# A Helical Minibinder Against a Phyllobacterium Histidine Kinase

A phenylalanine in a loop marks one end of a largely helical site on the target, a histidine kinase from Phyllobacterium brassicacearum. All structures and binding effects described here are computed predictions, not measurements.

Target sequence, possibly a single domain of the kinase: MPQQVSMAFALPGGEKSTPSRNRPIDLVHLTRETFGNRALEIEILNLFSRQICGIVDRLAHANPDDRVRLAKSLKGSARAIGAFRVAEMAEAVEQAPSDLRKIKDLRPVIDDTRDYIAAITR

Starting binder sequence: MNKAKKKKKKSRKEQKEELRREIDRFMKKIKDFLKELADDDDDDDDDGPEIVRPIVRKAYRLFARVFGVYFDDNPEDARFFEEYFEEFLKK

The binder lays two helices across the site. Helix 1 meets the target's Phe35, Leu40, Glu43 and Arg50, while helix 2 runs from Phe35 past the target's Ile44, Leu47 and Phe48 to Gln51 and Ser77. Each step alters the baseline, the best design so far, and is compared with it. Only favored substitutions are carried forward.

## The N-terminal loop and helix 1

Step 1 changes binder lysine 28 to asparagine in helix 1, and the calculation favors it. Neither side chain keeps a steady hold on the target, so the contacts do not explain the gain. Asn28 enters the baseline.

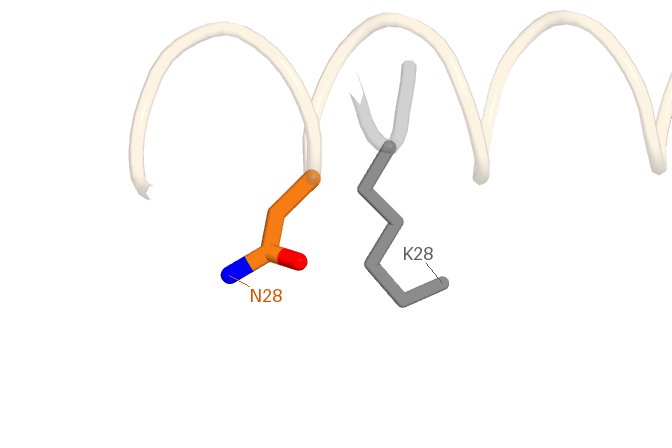
Lysine 28 to asparagine, with the old side chain gray and the new one orange; target residues, blue in close-ups, are too distant to appear. In every panel, a dashed line is a polar contact in that particular model; a bond that most other predictions lack is treated as absent in the text.

Step 2, lysine 7 to tyrosine in the binder's N-terminal loop, is disfavored. Neither residue engages the target consistently. Elsewhere, binder Val69 gains a backbone hydrogen bond to target Gln51, while binder Phe63 and Val66 lose contact with target Leu47. How the loop would cause these shifts is unclear.

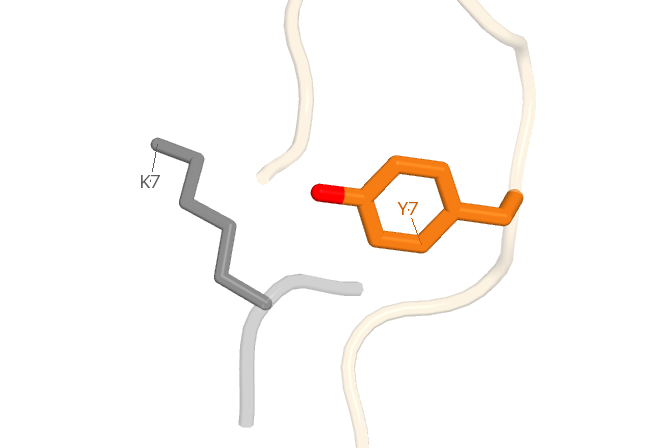
Lysine 7 to tyrosine, with the old binder overlaid on the new pose and no target residue nearby.

In step 3, changing leucine 19 to glutamine in helix 1 makes little difference. Leucine has no lasting target contact, whereas glutamine forms a hydrogen bond to target Gln51. The bond may only repay the cost of stripping water from both amides. Leu19 stays.

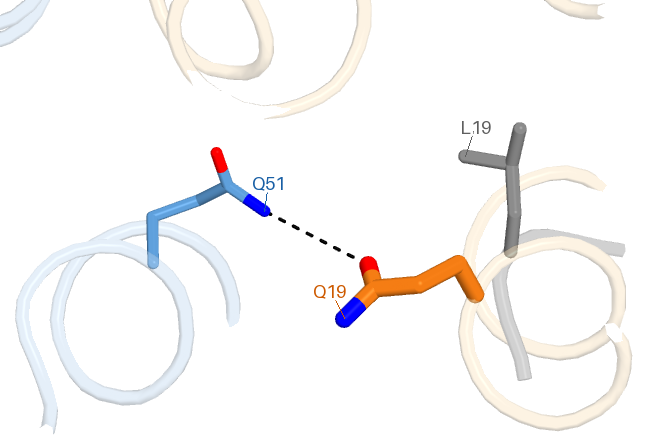
Leucine 19 to glutamine beside target Gln51, with the old binder overlaid on the new pose.

## Around target Phe35 and Leu47

Step 4 combines glutamate 22 to serine in helix 1 with isoleucine 55 to phenylalanine in helix 2, and the pair is disfavored. Serine still touches target Leu47 and removes a like-charge encounter with target Glu43, but gives up the salt bridge to target Arg50. Binder residue 55 rests against target Phe35 in both forms. The lost bridge, the bulkier ring or both could be responsible.

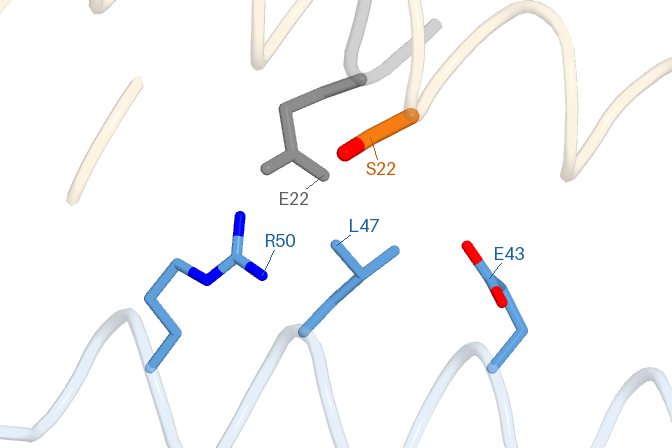
Glutamate 22 to serine, with target Glu43, Leu47 and Arg50.

Step 5 changes lysine 58 to arginine and phenylalanine 63 to asparagine, both in helix 2. The calculation strongly disfavors the result. In the baseline, binder Lys58 lies against target Phe35 and binder Phe63 against target Leu47; the variant cannot be placed reliably. Trading a nonpolar ring for a small amide is a plausible cause, though the arginine may contribute.

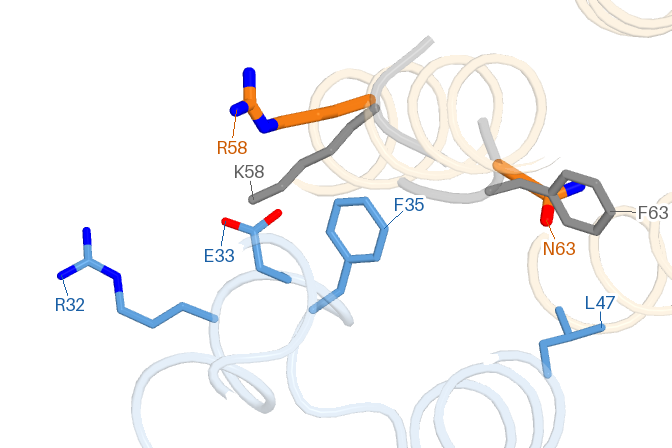
Lysine 58 to arginine and phenylalanine 63 to asparagine, overlaid on the earlier pose, with target Arg32, Glu33, Phe35 and Leu47.

Phenylalanine 33 to tryptophan in helix 1 and glycine 68 to aspartate in helix 2 make up step 6, which is strongly disfavored. Binder Phe33 sits against target Phe35 and Asn37, and binder Gly68 just grazes target Gln51, Ser73 and Ser77. No dependable complex emerges for the variant. Either larger residue might crowd the interface, and aspartate also brings a charge.

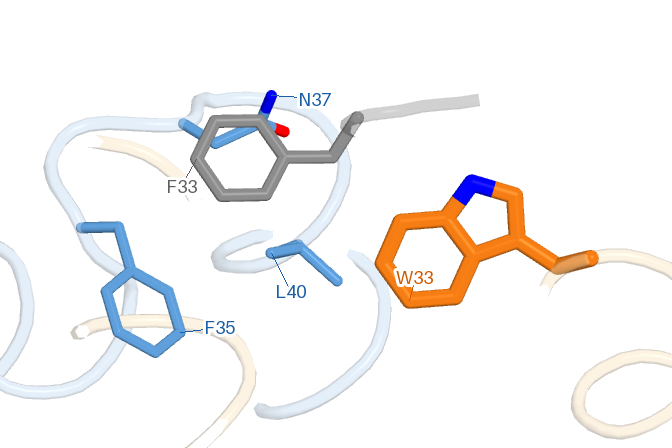
Phenylalanine 33 to tryptophan, overlaid on the earlier pose, with target Phe35, Asn37 and Leu40.

## Binder position 67 and the N-terminal loop

Step 7 converts phenylalanine 67 to methionine in helix 2 and is favored by the calculation. Both side chains contact target Leu47 and Gln51. With the partners unchanged, the gain may come from fit, since flexible methionine can follow a surface that a rigid ring cannot. Met67 joins the baseline.

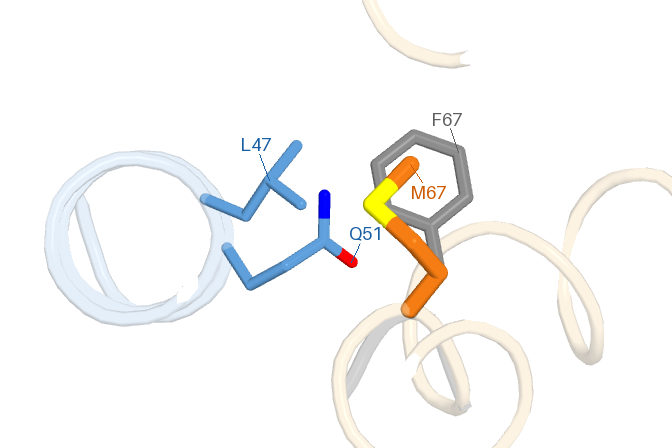
Phenylalanine 67 to methionine, with target Leu47 and Gln51.

Step 8, lysine 5 to aspartate in the N-terminal loop, leaves the prediction about level. The charge reverses, but neither residue has a stable partner on the target. Lys5 is retained.

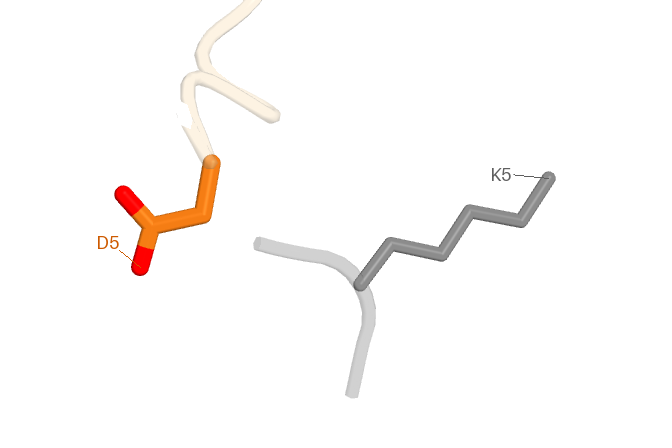
Lysine 5 to aspartate, with the old binder overlaid on the new pose and no target residue in range.

Step 9 repeats lysine 7 to tyrosine, now alongside Met67, and is essentially neutral. This loop position again forms no persistent contact, so its earlier penalty does not appear to be a general property of tyrosine here. The baseline keeps Lys7.

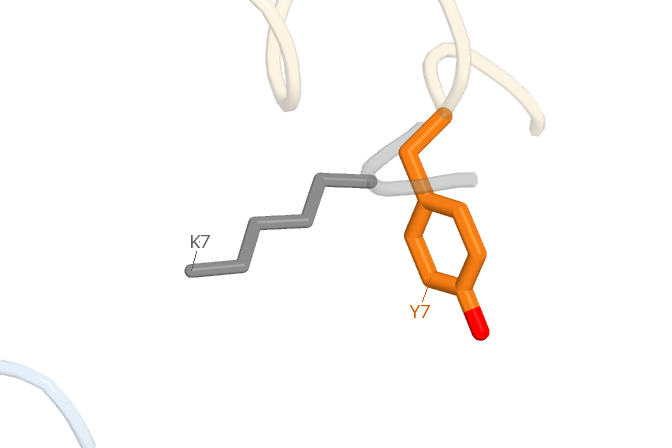
Lysine 7 to tyrosine, with the old binder superimposed on the new pose and no target residue close enough to draw.

In step 10, methionine 67 to threonine is disfavored. Threonine still reaches target Leu47 and Gln51, but farther along helix 2, binder Lys58 loses its hydrogen bond to the backbone of target Arg32 and its contact with target Glu33. Short, polar and branched near the backbone, threonine probably suits this helical position less well than methionine.

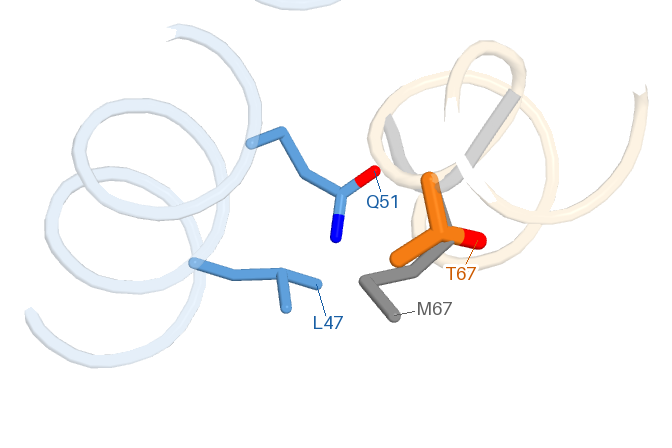
Methionine 67 to threonine, with target Leu47 and Gln51.

## The nonpolar face of the two helices

Step 11 pairs phenylalanine 26 to histidine in helix 1 with leucine 62 to methionine in helix 2, and the calculation disfavors it. Binder Phe26 covers target Leu40 and Ile44; histidine instead hydrogen-bonds to target Glu43 and touches target Asn46 and Leu47, while neighboring helix 1 contacts rearrange. Methionine keeps leucine's target partners, Glu33, Ile44 and Ala80, and adds Ile81. Losing the ring's nonpolar contacts may outweigh these additions, but neither substitution is tested alone.

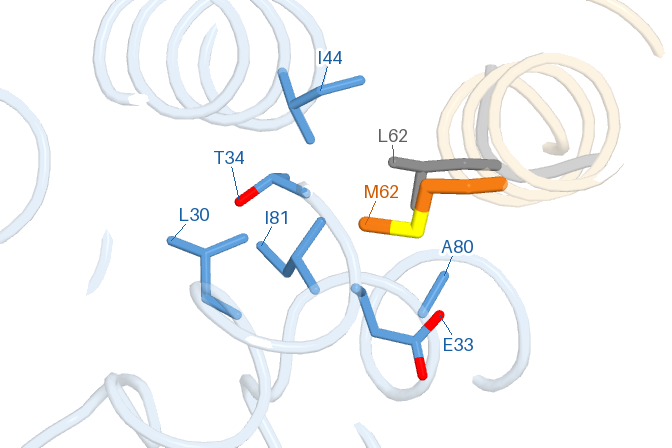
Leucine 62 to methionine, with target Leu30, Glu33, Thr34, Ile44, Ala80 and Ile81.

Step 12 changes arginine 65 to isoleucine and methionine 67 to isoleucine, a combination that is strongly disfavored. Binder Arg65 makes a backbone hydrogen bond to target Ser77 and leans on target Ala80, while binder Met67 meets target Leu47 and Gln51. The variant's placement is uncertain. Beta-branched residues on both sides of binder Val66 may distort this turn of helix 2.

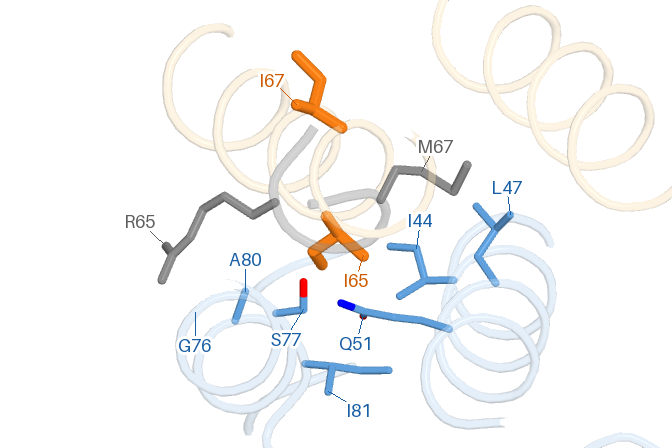
Arginine 65 to isoleucine and methionine 67 to isoleucine, with target Ile44, Leu47, Gln51, Gly76, Ser77, Ala80 and Ile81.

Valine 66 to tyrosine in helix 2, step 13, is disfavored by a wide margin. The valine nestles among target Ile44, Leu47 and Phe48, with a backbone hydrogen bond to target Ser77. With tyrosine, the calculation finds no convincing arrangement, which suggests that the space is too tight for a large ring.

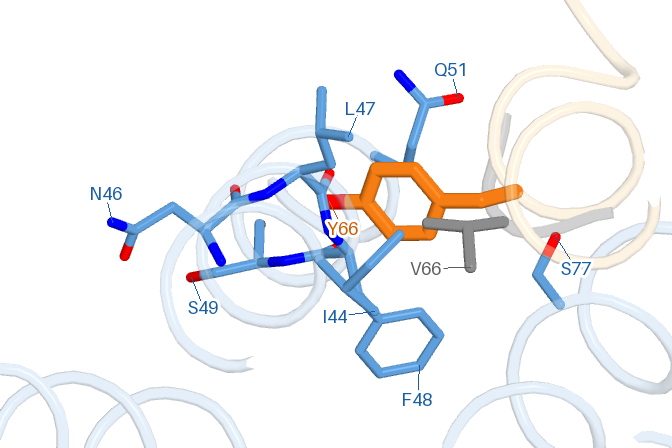
Valine 66 to tyrosine, overlaid on the earlier pose, with target residues including Ile44, Leu47, Phe48 and Ser77.

Step 14 changes phenylalanine 63 to glutamate in helix 2, and the calculation strongly disfavors it. The ring lies against target Leu47, whereas the variant has no well-defined position on the target. A carboxylate is probably costly to bury here. Together with the asparagine in step 5, this points to a need for nonpolar character.

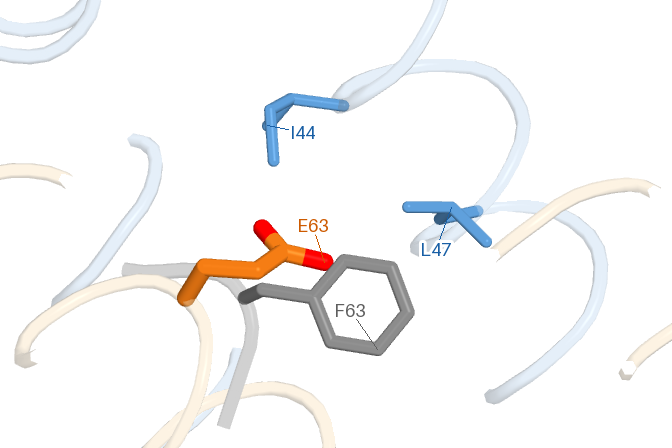
Phenylalanine 63 to glutamate, overlaid on the earlier pose, with target Ile44 and Leu47.

In step 15, phenylalanine 26 to leucine in helix 1 and tyrosine 70 to methionine in helix 2 are together strongly disfavored. Binder Phe26 contacts target Leu40 and Ile44, and binder Tyr70 makes a backbone hydrogen bond to target Gln51. The variant yields no trustworthy complex. Both replacements are nonpolar, so ring size or shape may matter at one or both positions.

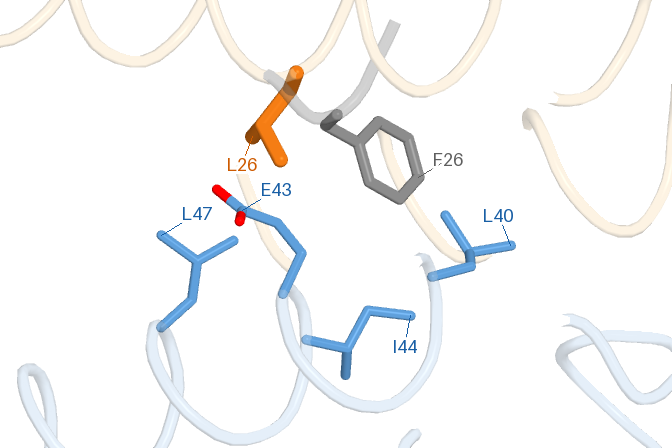
Phenylalanine 26 to leucine, with target Leu40, Glu43, Ile44 and Leu47.

Step 16 changes binder isoleucine 55 to leucine in helix 2 and is disfavored. Both isomers touch target Phe35, but nearby binder Lys58 loses its hydrogen bond to the target's Arg32 backbone and its contact with target Glu33. Isoleucine's shape may seat this end of the helix better, a reading also consistent with step 4.

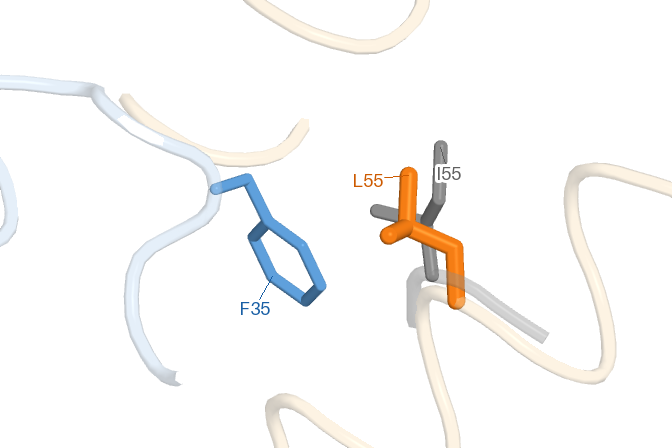
Isoleucine 55 to leucine, with target Phe35.

For step 17, isoleucine 30 to proline in helix 1, the result is heavily disfavored. Isoleucine contacts target Leu40, and the variant cannot be positioned with confidence. Proline lacks the backbone amide hydrogen that a helix uses, so it likely disturbs the segment carrying binder Phe26 and Phe33.

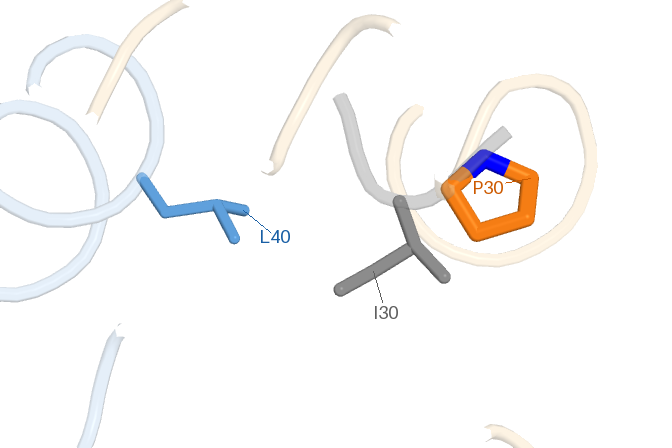
Isoleucine 30 to proline, overlaid on the earlier pose, with target Leu40.

## The charged rim and the periphery

Step 18 joins glutamate 22 to aspartate in helix 1 with proline 54 to lysine in helix 2, and the calculation favors the pair. The shorter acid keeps the contact with target Leu47 and the salt bridge to target Arg50, but no longer sits close to target Glu43. Binder position 54 has no steady target contact either way, although removing proline may stabilize the helix. The effects cannot be separated, and both substitutions enter the baseline.

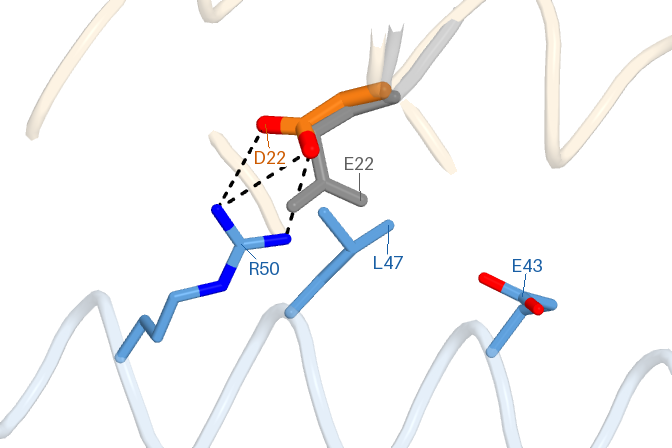
Glutamate 22 to aspartate, with target Glu43, Leu47 and Arg50.

Step 19, methionine 1 to serine at the binder's N-terminus, brings no appreciable change. Neither residue settles against the target, and Met1 remains.

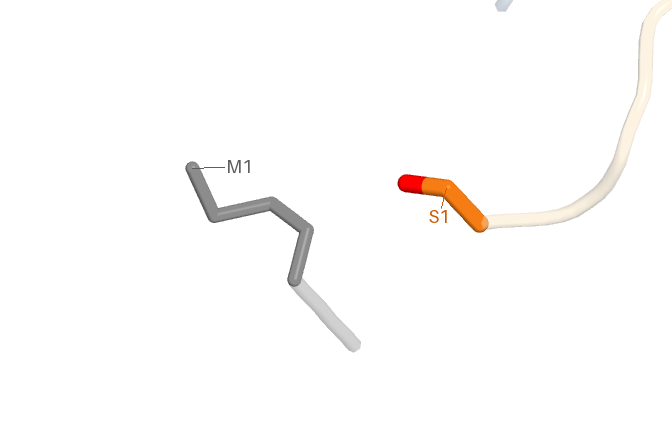
Methionine 1 to serine, with the old binder overlaid on the new pose and no target residue nearby.

## The whole interface

The best design is the baseline from step 18, which the calculation strongly favors over the start. It differs from the starting binder by Asp22, Asn28, Lys54 and Met67.

Its sequence: MNKAKKKKKKSRKEQKEELRRDIDRFMNKIKDFLKELADDDDDDDDDGPEIVRKIVRKAYRLFARVMGVYFDDNPEDARFFEEYFEEFLKK

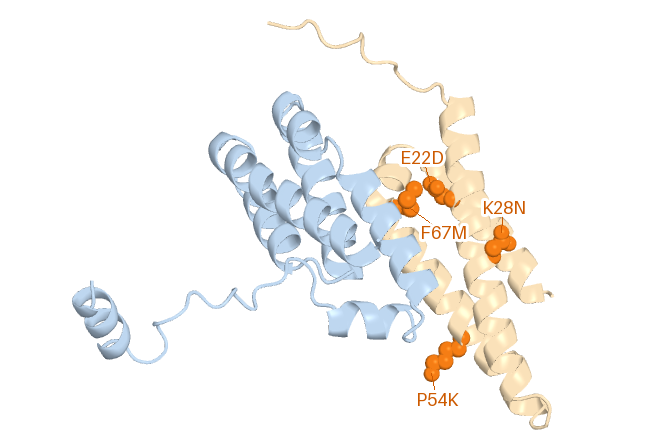
The final complex, with the target pale blue, the binder pale orange and the side chains that differ from the start as orange spheres.

The predictions favor two intact helices presenting a closely fitted nonpolar face to the target's Phe35, Leu40, Ile44, Leu47 and Phe48. On the binder, single substitutions support a compact valine at 66, a nonpolar phenylalanine at 63, a flexible methionine at 67 and isoleucine at 55. Binder Phe26, Ile30, Phe33 and Leu62 complete this face, while Arg65, Val66 and Tyr70 supply backbone hydrogen bonds to target Ser77 or Gln51. Side-chain preferences at binder positions 26, 33, 58, 62, 65, 68 and 70 are less certain, because these change only in pairs.

At the rim, the predictions favor a design with a short acid at binder position 22, which pairs with target Arg50 and leaves target Glu43 to binder Arg25 and Lys29. That design also has asparagine at 28 and lysine in place of proline at 54, both without steady target contacts. The substitutions tried in the N-terminal loop offer no predicted gain. The changes to avoid in the binder are a bulky ring at 66, a charged or probably any polar residue at 63, a short branched residue at 67, and proline within the contact stretch of helix 1.